# Side-chain swaps in a minibinder against a DUF4219 domain-containing protein

Target, from a DUF4219 domain-containing protein of Pentapetalae: MASNGLSLNTPQTFTGENYQIWSVKMKSYLEAYDLWEFVMEDRLIQPLPANPTLAQIKAHSDEKTKKYKVKTIIQNSVSDSIFSKIIACETAKKAWETLKQEYQGSEQGRQNQILNLKRDFESLRMQDDETIAKYSDRISLIVNKIRLLGEDFKDDKIVEKILVTISE

Starting binder, 80 residues: SEAKRRRVEKKLGLLAFVFMLISEMIATYHRRKAEREASGEETEEVEAEAAEDEADFRFALRLLARLRRMLARVEEEARQ

Predicted starting complex, target first:
């Protein structure tokens, strides 16, 4: 049975990079502890009825604990600089939505640019009146843009494209 | 015919360009290997880098073999 040093099972600290991977791992972690519902919905804690049973008192206490626990987990899962962006968030849902808004769109935009550049690469054809030097320059421009966005795009993909084109 | 000759010439030019790229990949492999040997360093990171470079080199040799086969096909096309 694993020791319950809580930090051993949490995702790595989110520093602003790889939001997609971090967010999937954090969601899975919270689901495993029955805490994800407090991120998905800003769930109001039902007040205790008059003359509550011991079971009702315990269930109420457990739900309050979960609500605070999930907010704390999210706050502790980010770097100090990112913590400053969510410090005023009153709920785990707000904190999560703030992180998603700040980081998901930027990553989606980068991935969309890479996808479009890869499409341009695949559609690139040597024109009838084009020199090999100019064709090579057009290839290099696209490949360099892909590489500047952080995508690993090796020369062997260039060689394979040209060899396939020659075979046709 | 004139159109066929131009097509063959373009294919040969593209094959020359591909050969240049493969040659640069092979030259990079040899340079990096020489640098590692001169360093003498044997860390886990250096050994992982060397293994990756060896895989890349073997892949470049397979591309070179494919290039030779394509050159033969283009030369046959030129003869009819």
């Amino acid at each position: 049975m694993a020791s319950n040093g809580l930090s051993l099972n949490t995702p790595q600290t989110f520093t602003g990079e790889n939001y997609q991977i971090w967010s999937v791992k954090m969601k899975s972690y919270l689901e495993a502890y029955d805490l994800w519902e407090f991120v998905m919905e800003d769930r109001l804690i039902q007040p205790l009825p008059a003359n509550p049973t011991l079971a009702q008192i315990k269930a109420h206490s457990d739900e309050k604990t979960k609500k605070y626990k999930v907010k704390t987990i999210i706050q502790n899962s980010v770097s100090d600089s990112i913590f400053s962006k969510i410090i005023a968030c009153e709920t785990a849902k707000k904190a999560w939505e703030t992180l998603k808004q700040e980081y998901q769109g930027s990553e989606q935009g980068r991935q969309n640019q890479i996808l479009n550049l890869k499409r341009d690469f695949e559609s690139l054809r040597m024109q009838d009146d084009e020199t090999i030097a100019k064709y090579s320059d057009r290839i290099s421009l696209i490949v360099n843009k892909i590489r500047l966005l952080g995508e690993d795009f090796k020369d062997d993909k260039i060689v394979e494209k040209i060899l396939v084109t020659i075979s046709e | 015919s004139e159109a066929k000759r131009r097509r063959v010439e373009k294919k040969l030019g593209l094959l020359a360009f591909v050969f240049m790229l493969i040659s640069e990949m092979i030259a990079t492999y040899h340079r990096r290997k020489a640098e590692r040997e001169a360093s003498g360093e044997e860390t886990e990171e250096v050994e992982a880098e060397a293994a990756e470079d060896e895989a890349d080199f073997r892949f470049a040799l397979r591309l070179l073999a494919r290039l030779r086969r394509m050159l033969a096909r283009v030369e046959e096309e030129a003869r009819q």

The site is a largely helical, nonpolar patch that includes target I132, Y135, I158, V159, I162, L163 and I166, bordered by acidic D128, D155, D156 and E160. The binder covers it with helix 1, supported by helix 2. All structures and binding effects here are model predictions, not experimental findings. Each variant is compared with the baseline, the best design so far, and its swaps carry forward only if it improves on that design.

1. With K10Y and L14M in place, the binder is predicted to bind worse. In the baseline, K10 forms a salt bridge with target D128 and hydrogen bonds to that loop's backbone, while L14 nestles against target M126, Y135, I162 and I166. Tyrosine removes the charge and methionine is more flexible than leucine. Either could matter, but the variant cannot be placed reliably.

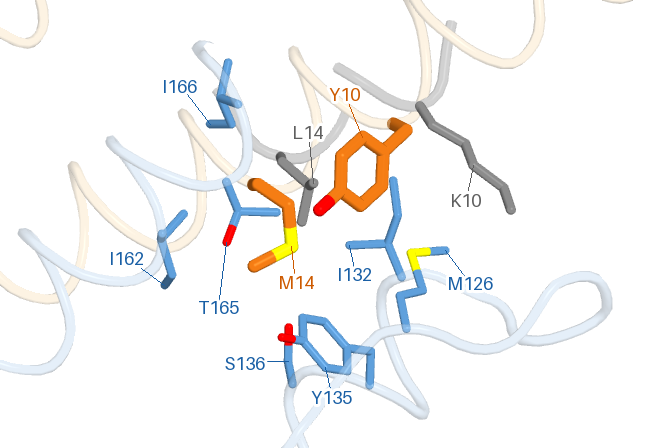
K10Y and L14M, with old side chains gray, new ones orange and target residues, including M126, Y135 and I166, blue. Each close-up shows one of several predicted models, with close polar atoms joined by dashes; the discussion ignores those that don't recur across predictions.

2. As a result of G13I and L14Y, predicted affinity decreases sharply. Binder G13 only grazes target I132, while its helix 1 neighbor L14 sits among nonpolar side chains. Added bulk or a buried hydroxyl may spoil this fit, although the new geometry is uncertain.

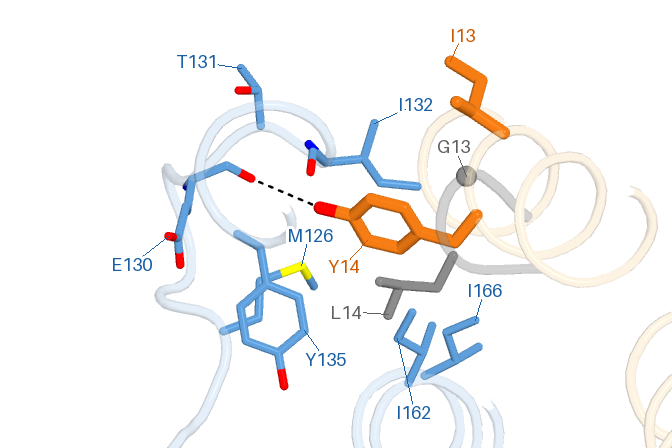
G13I and L14Y with target M126, I132, Y135, I162 and I166.

3. The binder carrying G13E and E52D is computed to bind about as strongly as the baseline. E13 now rests against target I132, while the shorter D52 on helix 2 loses the salt bridge to target K154. The effects may cancel, or both may be small.

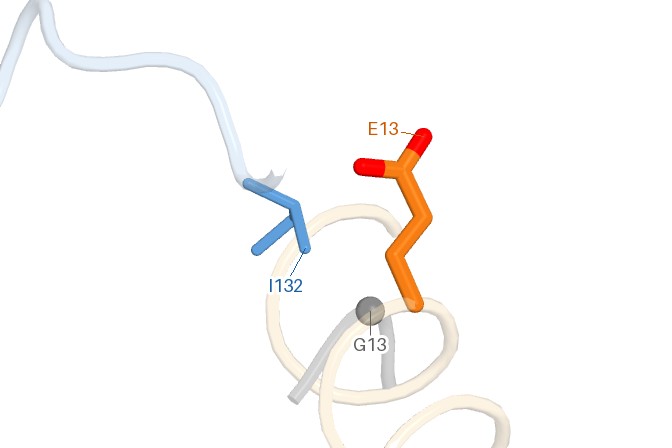
G13E beside target I132.

4. The R66Y and M70A variant is expected to show weaker binding than the baseline. Both original helix 2 side chains are long and flexible and lie against target L163. A rigid ring and a methyl group may cover it poorly, but there is no dependable structure to confirm this.

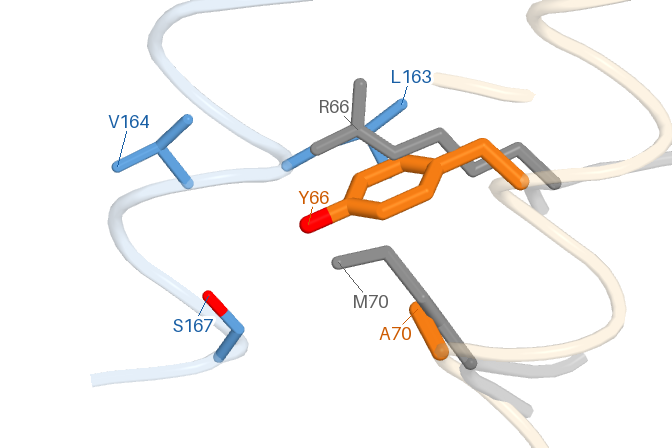
R66Y and M70A with target L163, V164 and S167.

5. Modelled affinity following D56Q and R66F turns out lower. Binder D56 hardly reaches target K154, whereas R66 leans on target L163. The variant's placement is unresolved, but another loss with a ring at position 66 casts suspicion on that swap.

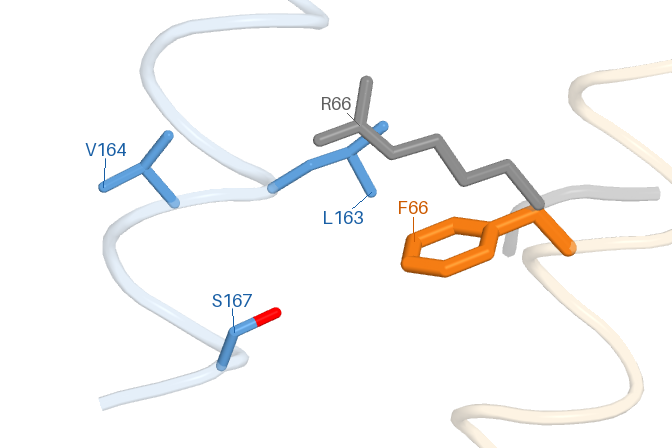
R66F with target L163, V164 and S167.

6. Adding I22E and V74G is predicted to make binding much weaker. I22 on helix 1 covers target V159, and V74 on helix 2 only brushes target I166. Burying a carboxylate is costly and glycine destabilizes helices, so both swaps could contribute, though no reliable complex emerges.

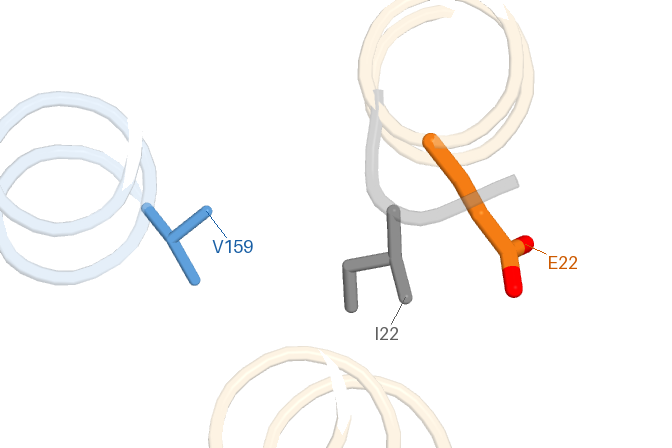
I22E beside target V159.

7. With L15W and L63Y in place, predicted binding is about the same. W15 keeps little of leucine's contact with target I166. On helix 2, Y63 retains target V159 and trades D156 for E160 and L163. Binder L14 also gains target T165, while binder V18 loses target L163, so the packing seems rearranged without net benefit.

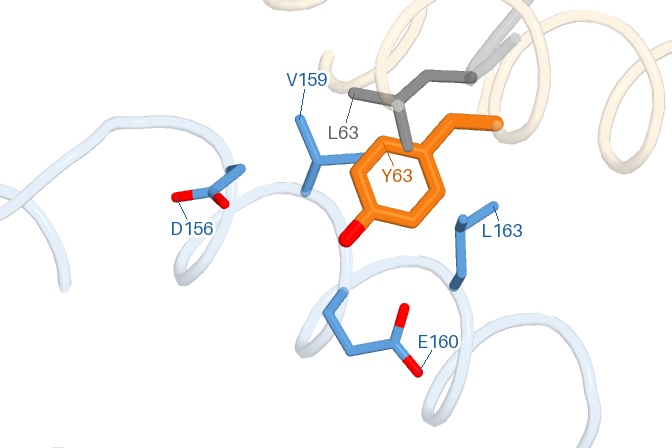
L63Y with target D156, V159, E160 and L163.

8. As a result of K10S and K11F, computed affinity decreases. Serine cannot reproduce the salt bridge from K10 to target D128, and phenylalanine replaces a flexible chain lying along target I166. Lost positive charge near an acidic loop is a possible cause, but the binding geometry is uncertain.

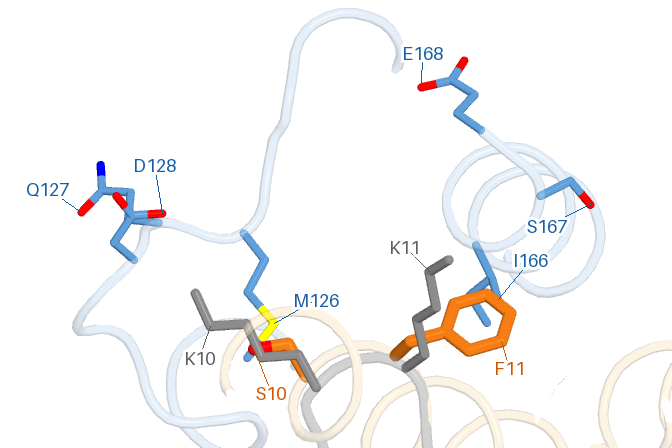
K10S and K11F laid onto the baseline's pose, near target Q127, D128 and I166.

9. The binder carrying F17N and L21V is predicted to bind far more weakly than the baseline. On helix 1, F17 contacts target I132, S136 and I162, and L21 contacts target I158 and V159. Shortening both, and making one polar, may remove too much nonpolar packing. No trustworthy structure separates their effects.

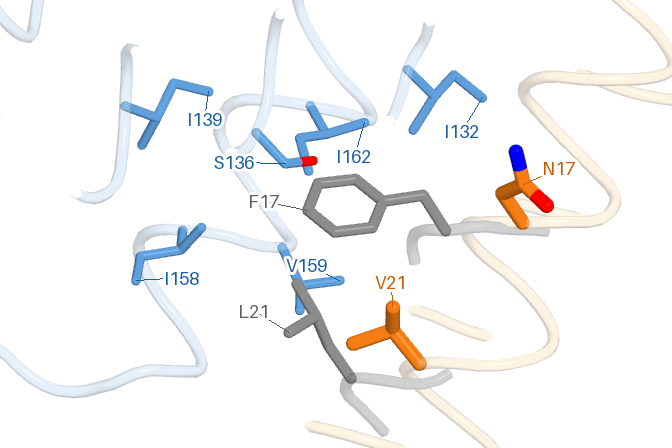
F17N and L21V with target I132, S136, I158, V159 and I162.

10. The L14W and L15I variant is expected to show weaker binding. Both leucines touch target I166, and L14 also meets target M126, Y135 and I162. Tryptophan may be too large here, and isoleucine's branch near the backbone may alter packing, but the new contacts cannot be assigned.

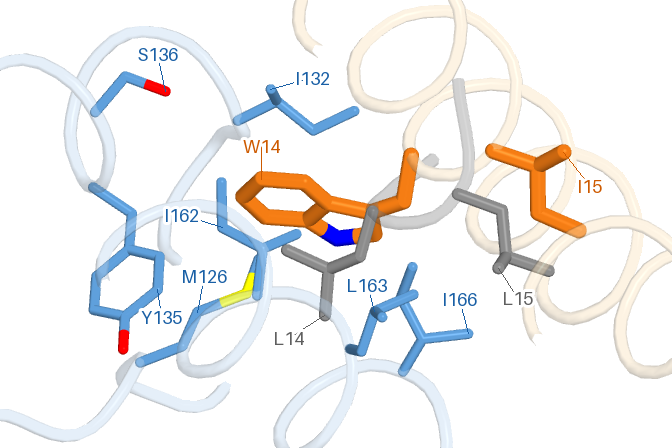
L14W and L15I with target M126, Y135, I162 and I166.

11. Predicted affinity following L15W and R66Y turns out lower. The original residues meet target I166 and L163, respectively, and the variant has no clear placement. Since W15 is tolerated in variant 7, the ring at position 66 is the likelier cause.

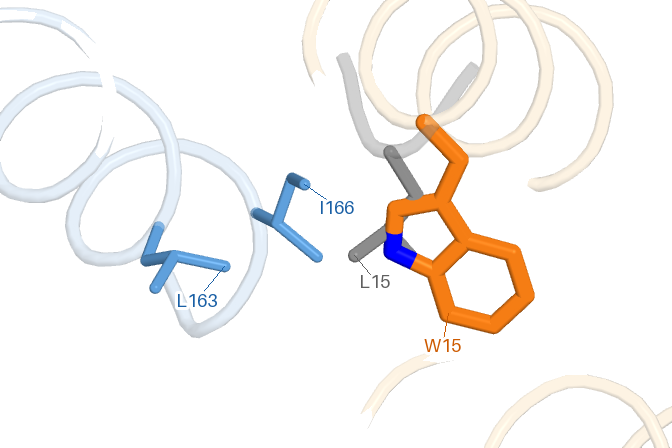
L15W with target L163 and I166.

12. Adding F17T and F59Q is predicted to make binding much tighter, and this variant becomes the baseline. T17 only skims target I132, S136 and I162, which phenylalanine covered. On helix 2, Q59 keeps its predecessor's contact with target D156 and adds hydrogen bonds to D156 and E160. An amide probably suits this acidic edge better than a nonpolar ring, although neither swap is tested alone.

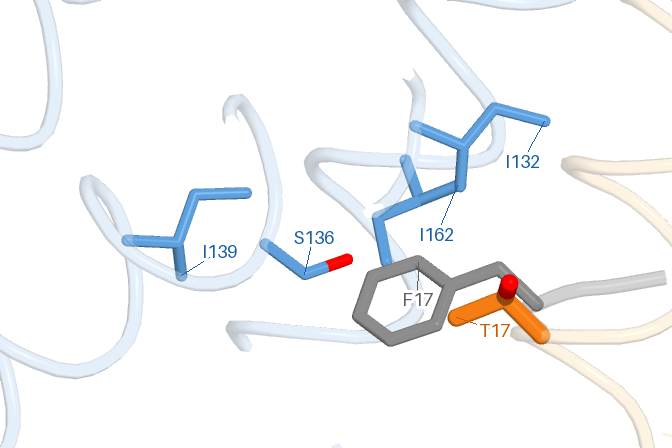
F17T with target I132, S136, I139 and I162.

13. With E24R and L67A in place, the binder is predicted to bind better, and both swaps join the baseline. Neither original residue contacts the target consistently. R24 on helix 1 forms a salt bridge with target D155, which plausibly outweighs its closeness to positive target R147. A67 on helix 2 just reaches target L163, while binder M70 loses that residue and binder L14 loses target M126.

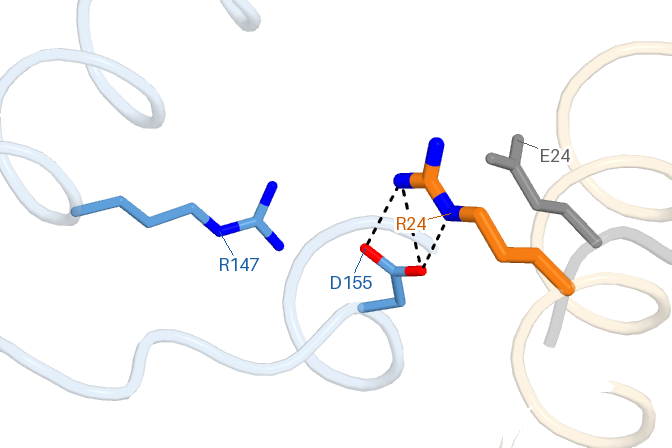
E24R with target R147 and D155.

14. As a result of G13W and M25R, modelled affinity decreases. W13 makes fuller contact with target I132, and R25 exchanges methionine's packing against target D155 and D156 for a salt bridge to D156. However, binder Q59 and D56 lose their packing against target D156 and K154, respectively. The new contacts may cost more than they return.

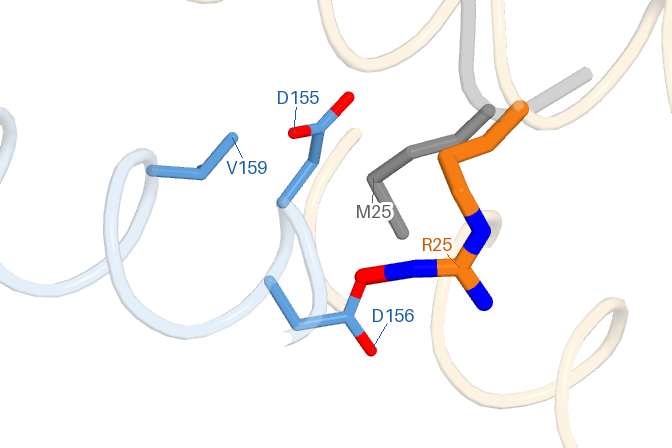
M25R with target D155, D156 and V159.

15. The binder carrying L14F and L63K is computed to bind far more weakly than the baseline. F14 adds target M126 and T165 to leucine's contacts, and K63 forms salt bridges with target D156 and E160. Yet binder Q59 loses its packing against D156 and its hydrogen bond to E160. That disruption, a charge beside nonpolar target V159, or crowding at position 14 could explain the loss.

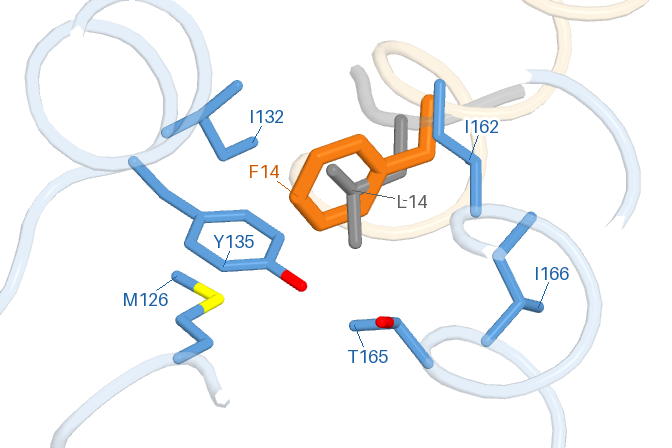
L14F with target M126, I132, Y135, I162, T165 and I166.

16. The A16K and T17I variant is expected to show stronger binding, and it becomes the baseline. Position 16 makes no lasting target contact before or after, while I17 settles against target I162, which threonine scarcely reached. Restored nonpolar packing is the likely reason, though K16 may help indirectly through its charge.

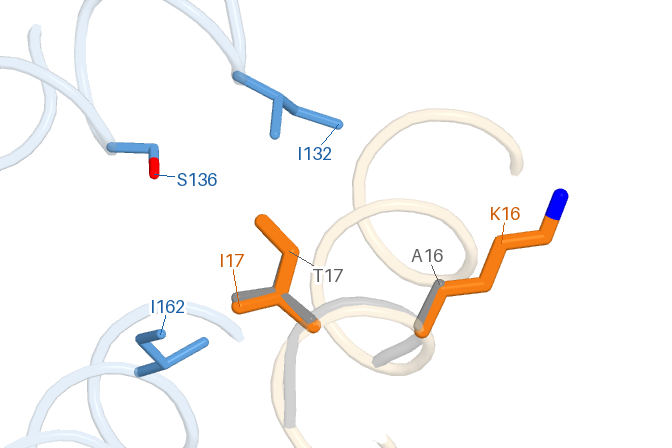
A16K and T17I with target I132, S136 and I162.

17. Predicted affinity following T28E and M70A turns out essentially unchanged. Position 28 on helix 1 engages the target in neither form. M70 lies against target I166 and S167 in this baseline, whereas A70 only brushes L163 and I166, suggesting that the methionine contributes little.

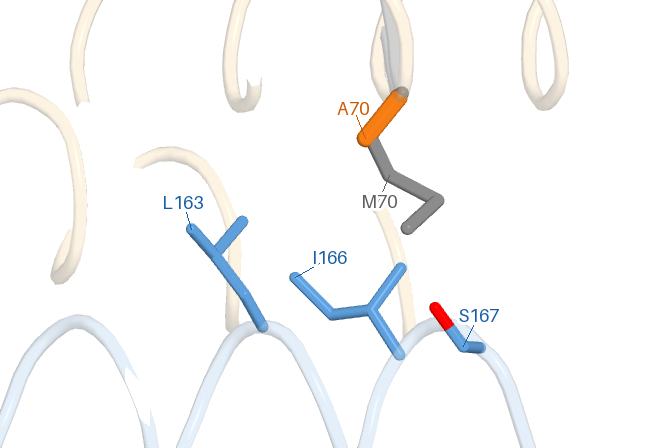
M70A with target L163, I166 and S167.

18. Adding Q59R and A67G is predicted to make little difference to binding. R59 trades glutamine's hydrogen bond to target E160 for a salt bridge with D156, but also approaches positive target K154, so attraction and repulsion may balance. G67, like alanine, hardly meets target L163.

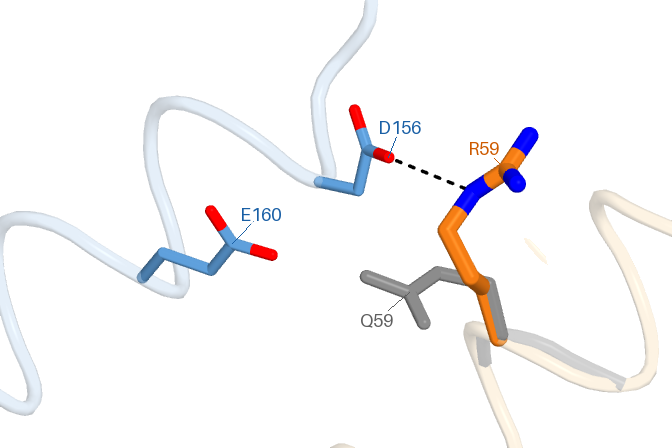
Q59R with target D156 and E160.

The best design is variant 16, which differs from the start by A16K, F17I, E24R, F59Q and L67A. It is predicted to bind far better than the start, with a confidently modelled interface.

Final binder: SEAKRRRVEKKLGLLKIVFMLISRMIATYHRRKAEREASGEETEEVEAEAAEDEADFRQALRLLARARRMLARVEEEARQ

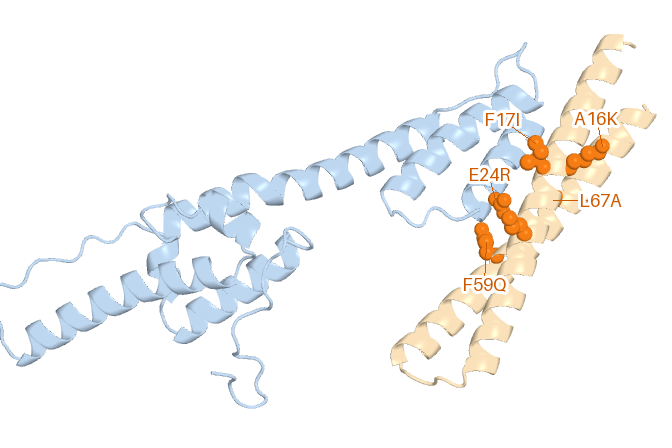
The final complex, with the target pale blue, the binder pale orange and side chains that differ from the start as orange spheres.

The predictions favor an aliphatic face on binder helix 1, where L14, I17, V18, L21 and I22 cover the patch around target V159, I162 and I166. Leucine appears best at position 14, since every replacement accompanies a predicted loss, though always with a second swap. Position 17 needs no ring, and isoleucine seems to suit it. At the acidic edge, the predictions favor R24 paired with target D155 and a hydrogen bond donor, glutamine or arginine, at binder position 59 near target D156 and E160.

They also favor keeping binder K10, although it finally rests against target M126 and I132 rather than D128, along with M25, R66 and an uncharged residue at position 63. The swaps to avoid, as far as paired changes can show, are rings at binder positions 14 and 66, charges at 22, 25 and 63, and shortening 17 and 21 together. A new salt bridge appears useful only when it leaves the neighboring polar contacts intact.